# A nanobody against the putative dihydrofolate synthetase Fol3

The surface this nanobody covers is built from two helices, a short piece of strand and nearby loops, with nonpolar and polar side chains mixed together. It belongs to the putative dihydrofolate synthetase Fol3 from leotiomyceta, possibly to just one domain of it.

Here is the target: MIELGLARVGQLLKHTPLPWRAIHVAGTNGKGSICAAAAQMLHRAGIPHGRFTSPHLVDRWDCISINEQPVAESVFREVEHLVQGRNEREGINATEFELLTATAFELFTRAQIEIGVIETGMGGRLDATNVLQQPLVTVICKIGLDHQAFLGDTIEKIAFEKAGILKPGVPCVVEGTNSPSVIEMETLW

And here is the starting nanobody: QVQLVESGGGLVQAGGSLRLACIASGRTFDPQYLAWFRQAPGKEREFVAAISIYTGETYYGESVKGRFTISRDNAKNTVYLQMNRLKPEDTAVYFCAASRTSRKDTRPPEDYDFWGQGTQVTVSS

Predicted starting complex, target first:
């Protein structure tokens, strides 16, 4: 049985400093649009930034951008090999998404970005991207039914999982069209 | 220590082409940008072209845009400058440079940490 959690991605990144700060985005719908808008504002401001989005469109490195340009294939493969080597050497048994997440974060550190715009893959609380400890801001987009076998069969259960990206002392922005119970849940913490 | 070594310079007639290469070597070399600058006698060093290591995005000086192409060999620590439709005004010593800064502006020479010794390009009319 494969255990869900943050231990595997944490181990992949244990020697990788994460000096950049994150705009961390979870939700069912609208994550990509919010990430694009945030990244465009950073781009216009001239702030070195990375963007890590949902599954690739054509190639795996499509989901990783620096200053709104995709990382070069050769650079991605070099860092991917390094991360895959850690996985094998230490017997981590990371998932494909955990490997991709670790590769993205390593690339962002090496590229010396200042801010990362980070989209969750699934849920939030146990998503690999939730290895981030102190984001600049967390964003909860529209919550709906998604991934019910893993996140739960109600809006409230799914909202709980996605609320797991919230951190004490970190500002939170919640989509205003969510139901009152979802908004109350995301703002209580 | 980081070393940048240029090659490929020489004499060429106006309208001709030339390809410069810059080989980078050194322990823990992790640049953000590789670039070409040039300096004609009695003039200040001029930005020619730059390439982002992480994205491959390229930047060009206005006087060379459309005629020169910067590229990088992924399998080697080599950056190239393909120079087409050369003019006598392109006569200069061409320097390879590397920057470790993530700043967006790639044009100021003071943002480059490492420099090669240069290679002479002479374009006869």
């Amino acid at each position: 049985m494969i255990e869900l959690g943050l231990a595997r991605v944490g181990q992949l990144l244990k020697h990788t400093p994460l000096p950049w700060r994150a705009i961390h985005v979870a939700g069912t719908n609208g994550k990509g649009s919010i990430c694009a808008a945030a990244a465009q504002m950073l781009h216009r401001a001239g702030i070195p930034h990375g963007r890590f989005t949902s599954p690739h469109l054509v190639d795996r490195w499509d989901c990783i951008s620096i200053n709104e340009q995709p990382v070069a294939e050769s650079v991605f493969r070099e860092v991917e090999h390094l991360v895959q080597g850690r996985n094998e050497r230490e017997g981590i048994n990371a998932t494909e998404f955990e490997l991709l997440t670790a590769t993205a974060f390593e690339l962002f550190t090496r590229a010396q970005i200042e801010i990362g715009v980070i989209e969750t893959g699934m849920g939030g609380r146990l998503d690999a991207t939730n290895v981030l400890q102190q984001p600049l801001v967390t964003v909860i987009c529209k919550i709906g039914l998604d991934h019910q076998a893993f996140l739960g069969d109600t809006i409230e259960k799914i909202a709980f999982e996605k609320a797991g990206i919230l951190k004490p002392g970190v500002p939170c922005v919640v989509e205003g069209t969510n139901s009152p119970s979802v908004i109350e849940m995301e703002t209580l913490w | 220590q980081v070393q940048l070594v240029e090659s490929g310079g020489g004499l060429v007639q106006a309208g001709g082409s030339l390809r410069l290469a810059c080989i980078a070597s050194g322990r823990t070399f992790d640049p953000q940008y590789l670039a070409w600058f040039r300096q004609a006698p009695g003039k200040e060093r001029e930005f020619v072209a730059a390439i982002s290591i992480y994205t491959g995005e390229t930047y060009y000086g206005e006087s060379v845009k459309g005629r020169f192409t910067i590229s990088r060999d992924n399998a080697k620590n080599t950056v190239y400058l393909q120079m087409n439709r050369l003019k006598p005004e392109d006569t200069a010593v061409y320097f390879c440079a590397a920057s470790r800064t993530s700043r967006k502006d790639t044009r100021p020479p003071e943002d480059y940490d490492f420099w090669g010794q240069g290679t002479q390009v002479t374009v006869s009319s």

Every structure and outcome we discuss comes from calculations on predicted complexes, not from measurement. Residues are numbered straight along each chain, without an antibody scheme. Swaps are always in the nanobody, and each candidate is built from the running best and compared with it. We begin with a design that the model cannot place reliably on the target.

## Q32M and S102T

The first candidate pairs Q32M in CDR1 with S102T in CDR3, and the calculation disfavors it. One swap removes an amide and the other adds a methyl group, but neither design docks convincingly, so contacts offer no explanation.

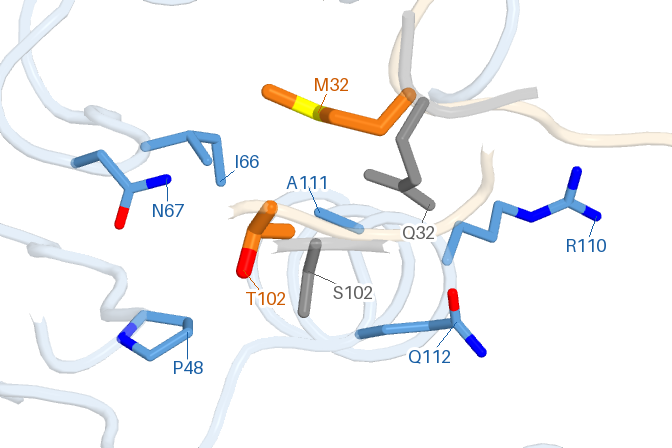
Q32M and S102T, with old side chains gray, new ones orange and target residues blue, including R110, A111 and Q112. The close-ups each come from a single predicted structure, whose polar contacts are dashed; some don't hold up in repeat predictions, and the text doesn't count them.

## T55Y and K104D

T55Y in CDR2 with K104D in CDR3 is also disfavored. A larger side chain and a reversed charge leave the placement uncertain, and we keep the starting design.

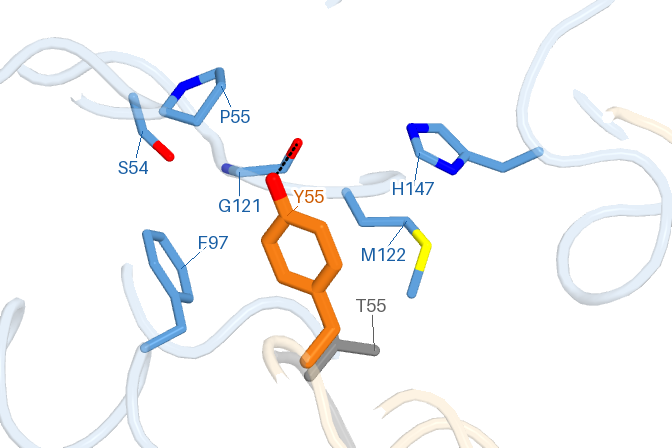
T55Y near target P55, F97 and M122, with the old binder laid onto the new pose.

## S52F

S52F, in CDR2, is strongly favored by the calculation. The nanobody now has a well-defined predicted position, with its new ring against I66 on the target's strand. Phenylalanine can cover an isoleucine as a small, polar serine cannot, which probably anchors the loop. This becomes the running best.

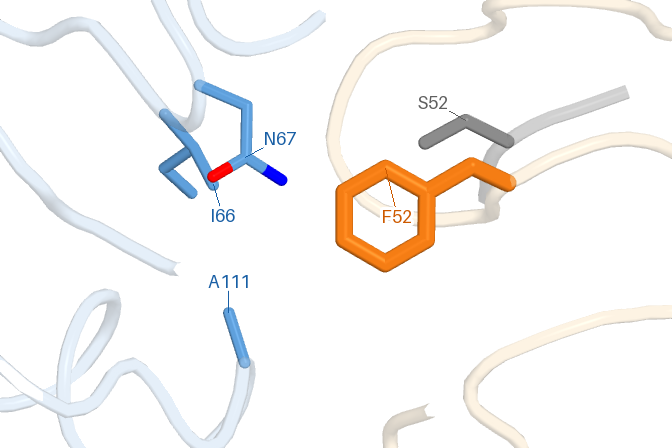
S52F with target I66, N67 and A111.

## T55F and T101H

The calculation strongly disfavors T55F with T101H. Beforehand, the nanobody's T55 rests on target Q69 and its T101 grazes target Q112. With rings at both positions the docking becomes unreliable, and either could be responsible.

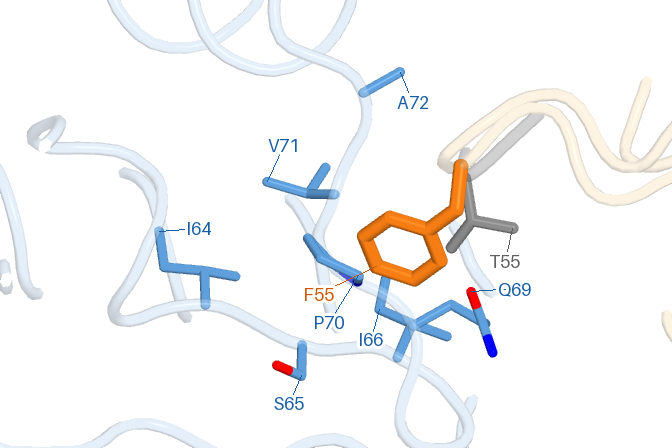
T55F near target I66, Q69 and P70, with the variant laid onto the earlier pose.

## R100E

R100E, in CDR3, is disfavored. Both residues hydrogen-bond to target Q112 through their backbone, so the contacts do not explain this. The negative charge may suit the surroundings less well.

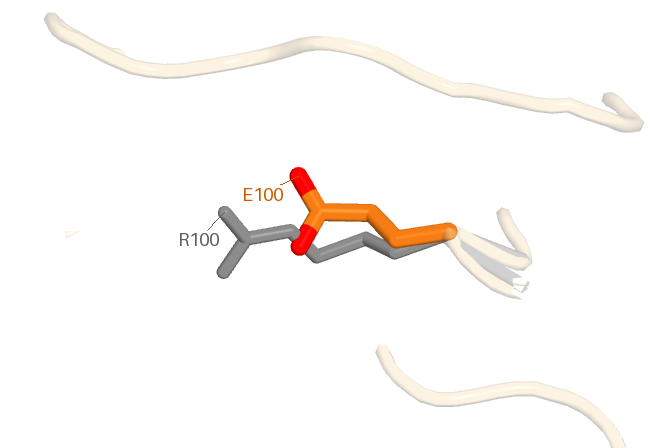
R100E, with no target residue close enough to draw.

## T55W

On its own, T55W is strongly disfavored. Threonine lies against target Q69, whereas tryptophan leaves the model unsure where the nanobody belongs. The large indole probably does not fit beside this target loop.

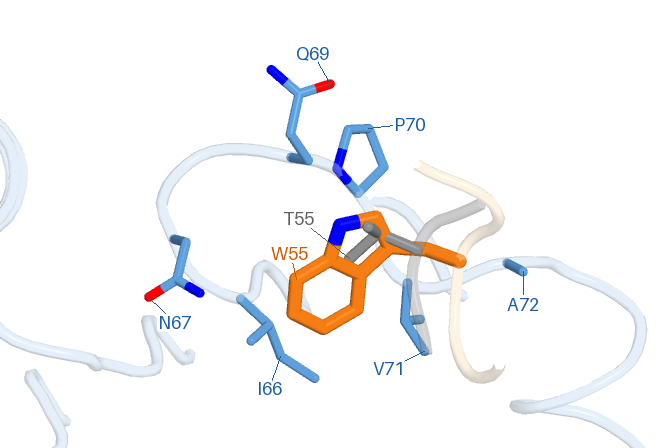
T55W near target Q69, P70 and V71, with the variant laid onto the earlier pose.

## G56F and R100K

G56F with R100K is favored by the calculation. Glycine makes no lasting contact, but phenylalanine extends CDR2 over the target's nonpolar A72 and V75. Lysine preserves the positive charge and the backbone bond to target Q112. The ring is a plausible cause, though it is not tested alone. We carry both swaps forward.

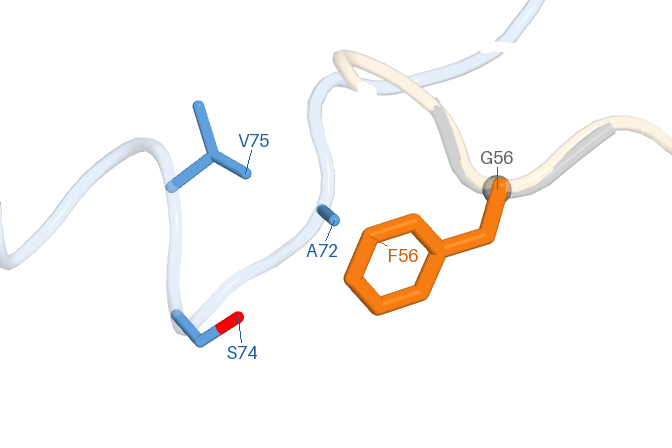
G56F with target A72, S74 and V75.

## F52G and F56Q

Together, F52G and F56Q are strongly disfavored. The nanobody gives up the ring on target I66 and the ring on target A72 and V75, and no dependable placement remains. Presumably too little nonpolar surface is left to hold CDR2.

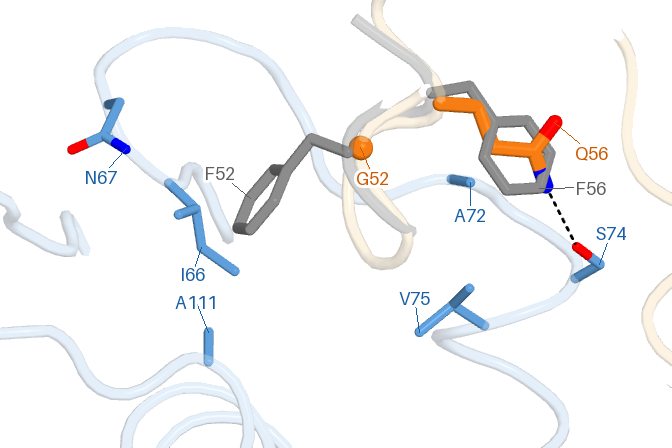
F52G and F56Q with target I66, A72 and V75.

## T55V and S102P

The calculation strongly disfavors T55V with S102P. The nanobody's T55 meets target Q69, while its S102 lies against target Q112 and forms a backbone hydrogen bond with it. Valine lacks threonine's hydroxyl, and proline restricts the backbone and has no amide hydrogen. Either might explain why the predicted docking turns uncertain.

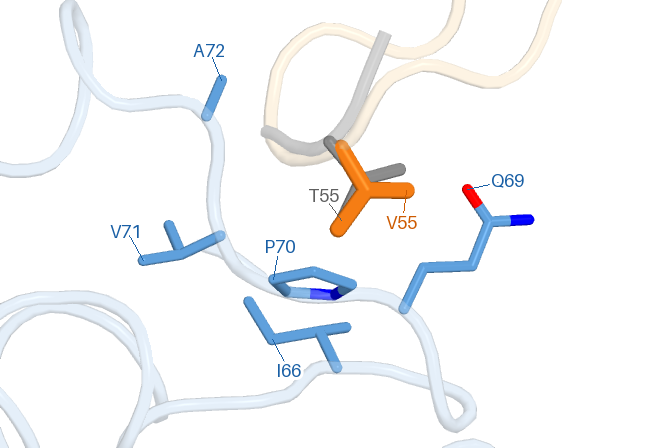
T55V with target Q69, P70 and V71.

## T55N and S102G

T55N with S102G is strongly disfavored too. Asparagine stays on target Q69 and adds a hydrogen bond to the backbone of target I66. Glycine keeps the backbone bond to target Q112 but loses the packing there. Elsewhere, the nanobody's K104 reaches target P48, while its F56 leaves target V75. The lost packing may outweigh the gains.

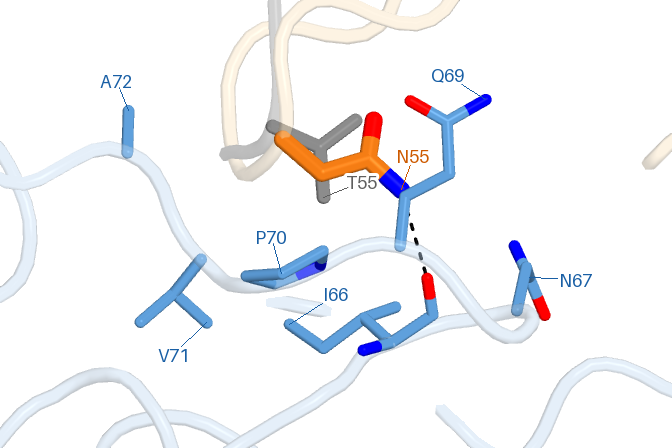
T55N with target I66, Q69 and P70.

## F52P and Y54L

Next come F52P and Y54L, which the calculation strongly disfavors. In the running best, the nanobody's Y54 nestles among target I66, V75, R110 and A111, and hydrogen-bonds to the backbones of target A72 and R110. With that ring gone, along with the one at 52 that covers target I66, the model finds no trustworthy arrangement.

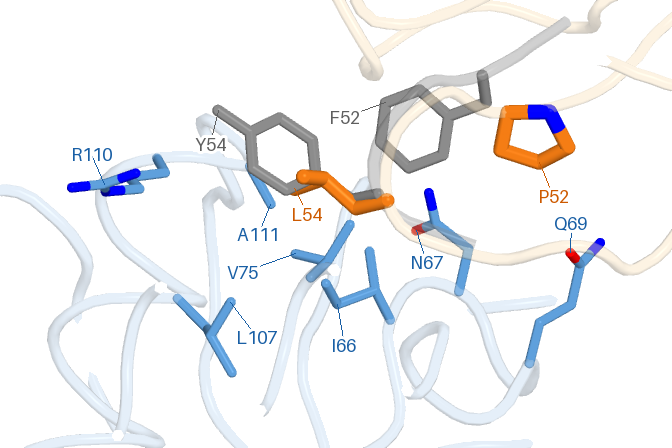
F52P and Y54L with target I66, V75, R110 and A111.

## Y54L and K100I

Y54L with K100I is strongly disfavored. Leucine retains target I66, R110 and A111 and the backbone bond to A72, but misses V75 and the hydrogen bond to R110. Isoleucine keeps the backbone bond to target Q112, and the nanobody's T55 gains target P70. Leucine may be too short here, although the lost charge at 100 could also matter.

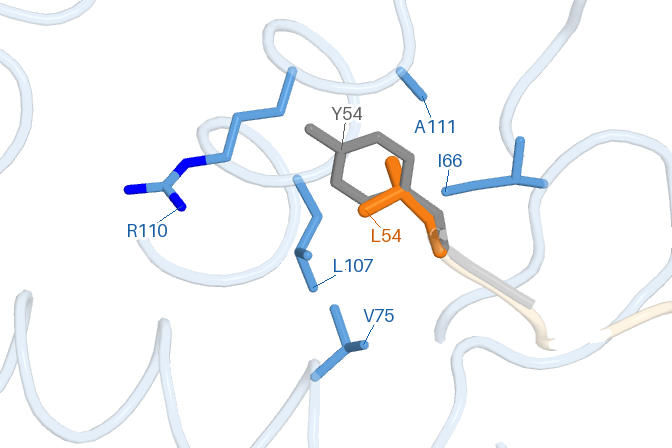
Y54L with target I66, V75, R110 and A111.

## D30S and I53V

The calculation favors D30S in CDR1 with I53V in CDR2. Serine drops aspartate's faint contact with target R110, and valine, like isoleucine, only brushes target V75. The gains lie elsewhere: the nanobody's T55 reaches target P70, and its framework N74 hydrogen-bonds to target E78. Smaller side chains may let it settle differently. Both swaps enter the running best.

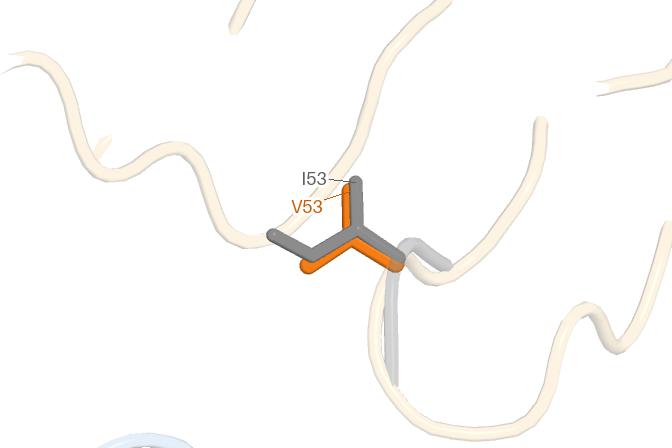
I53V, with no target residue close enough to draw.

## Y54W

Y54W is neither favored nor disfavored. Tryptophan loses the hydrogen bond to target R110, keeps the other contacts and adds target I66 and L107. The nanobody's S102 gains a bond to the backbone of target Q112, while its K104 leaves target G46. Broader packing perhaps compensates for the missing hydroxyl. We keep tyrosine.

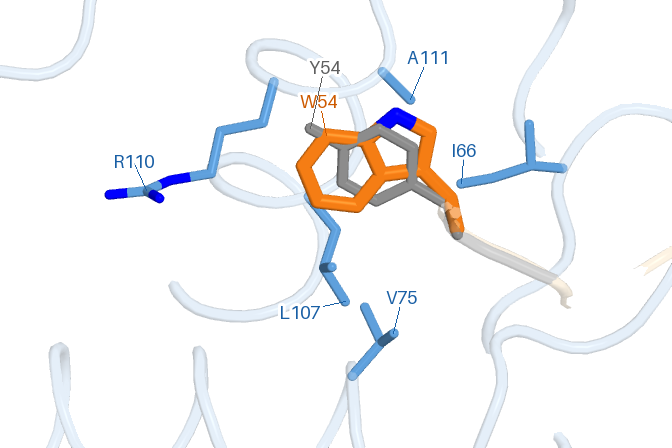
Y54W with target I66, V75, L107, R110 and A111.

## F52N and F56E

F52N with F56E is strongly disfavored by the calculation. Asparagine lets go of target I66, and glutamate keeps target A72 but not V75. The nanobody's T55 shifts from target P70 to I66, and its S102 trades one hydrogen bond with target Q112 for another. Polar groups seem poor covers for this nonpolar patch.

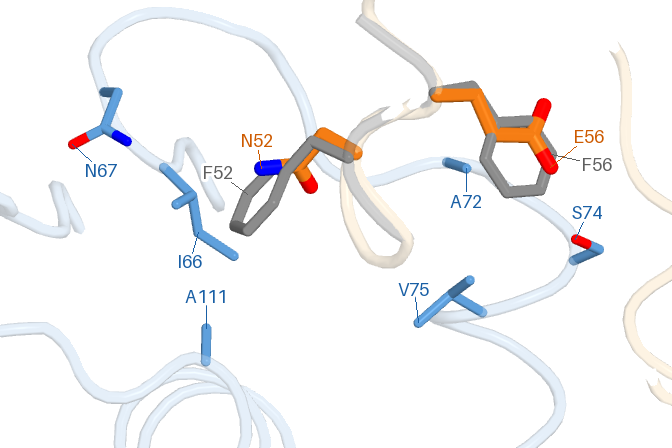
F52N and F56E with target I66, A72 and V75.

## F52M and E57L

The calculation strongly disfavors F52M with E57L. Methionine leaves target I66 and merely skims target N67. Leucine meets target Q69 as glutamate does, while the nanobody's T55 loses target P70. A flexible chain may be no substitute for a flat ring, but we cannot separate the two swaps.

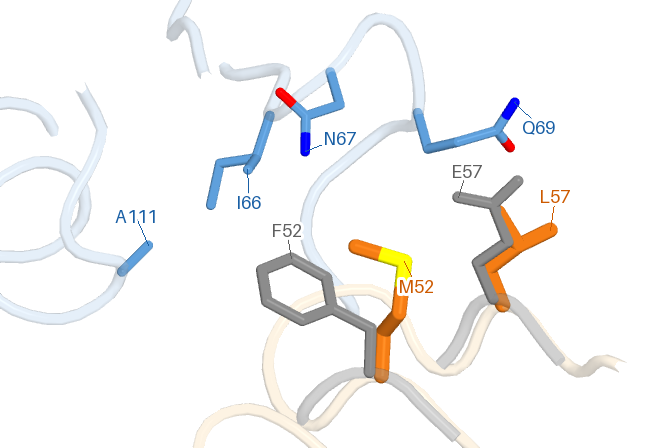
F52M and E57L with target I66, N67 and Q69.

## Y54Q

Y54Q is strongly disfavored. Tyrosine lies against target V75, R110 and A111, whereas with glutamine the nanobody can no longer be placed reliably. Since tryptophan is tolerated, the missing aromatic bulk probably matters more than the hydroxyl.

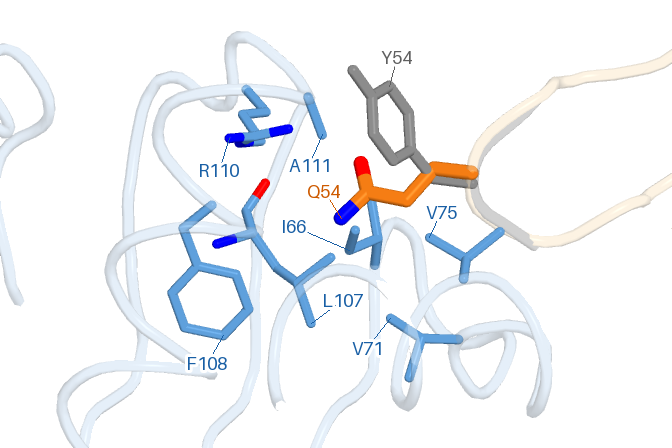
Y54Q near target V75, R110 and A111, with the variant laid onto the earlier pose.

## What this target wants

The best design overall carries D30S, S52F, I53V, G56F and R100K. It has a confidently predicted interface and is strongly favored over the start.

Its sequence is: QVQLVESGGGLVQAGGSLRLACIASGRTFSPQYLAWFRQAPGKEREFVAAIFVYTFETYYGESVKGRFTISRDNAKNTVYLQMNRLKPEDTAVYFCAASKTSRKDTRPPEDYDFWGQGTQVTVSS

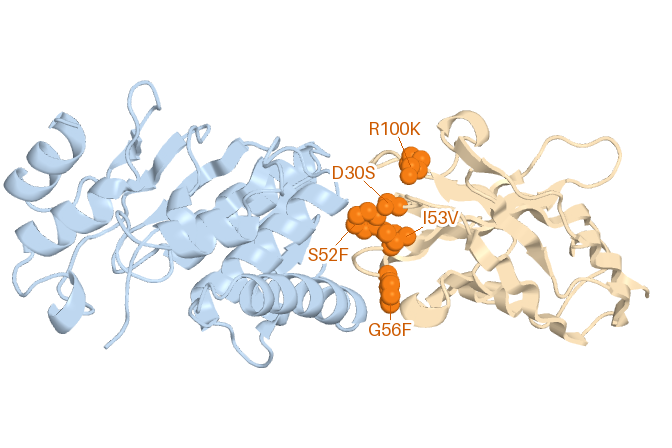
The final complex, with the target pale blue, the nanobody pale orange and the changed side chains as orange spheres.

The predictions favor an interface carried by three aromatic residues in CDR2: F52 on target I66, tyrosine or tryptophan at 54 against target V75, R110 and A111, and F56 over target A72 and V75. Among them, they favor a compact threonine at 55, beside target Q69 and P70.

Around this core, the nanobody's Q32 hydrogen-bonds to the backbone of target R110, its E57 meets target Q69, and its N74 bonds to target E78. CDR3 holds target Q112 through the backbones of K100 and S102, with a positive side chain apparently preferred at 100. The smaller residues at 30 and 53 are favored as a pair.

What the predictions discourage is a nonaromatic residue at 52, 54 or 56, a bulky one at 55, glutamate at 100, and proline or glycine at 102. Many of these appear only in paired swaps, so the firmest computed lessons are to keep rings at 52 and 54, and to avoid tryptophan at 55 and glutamate at 100.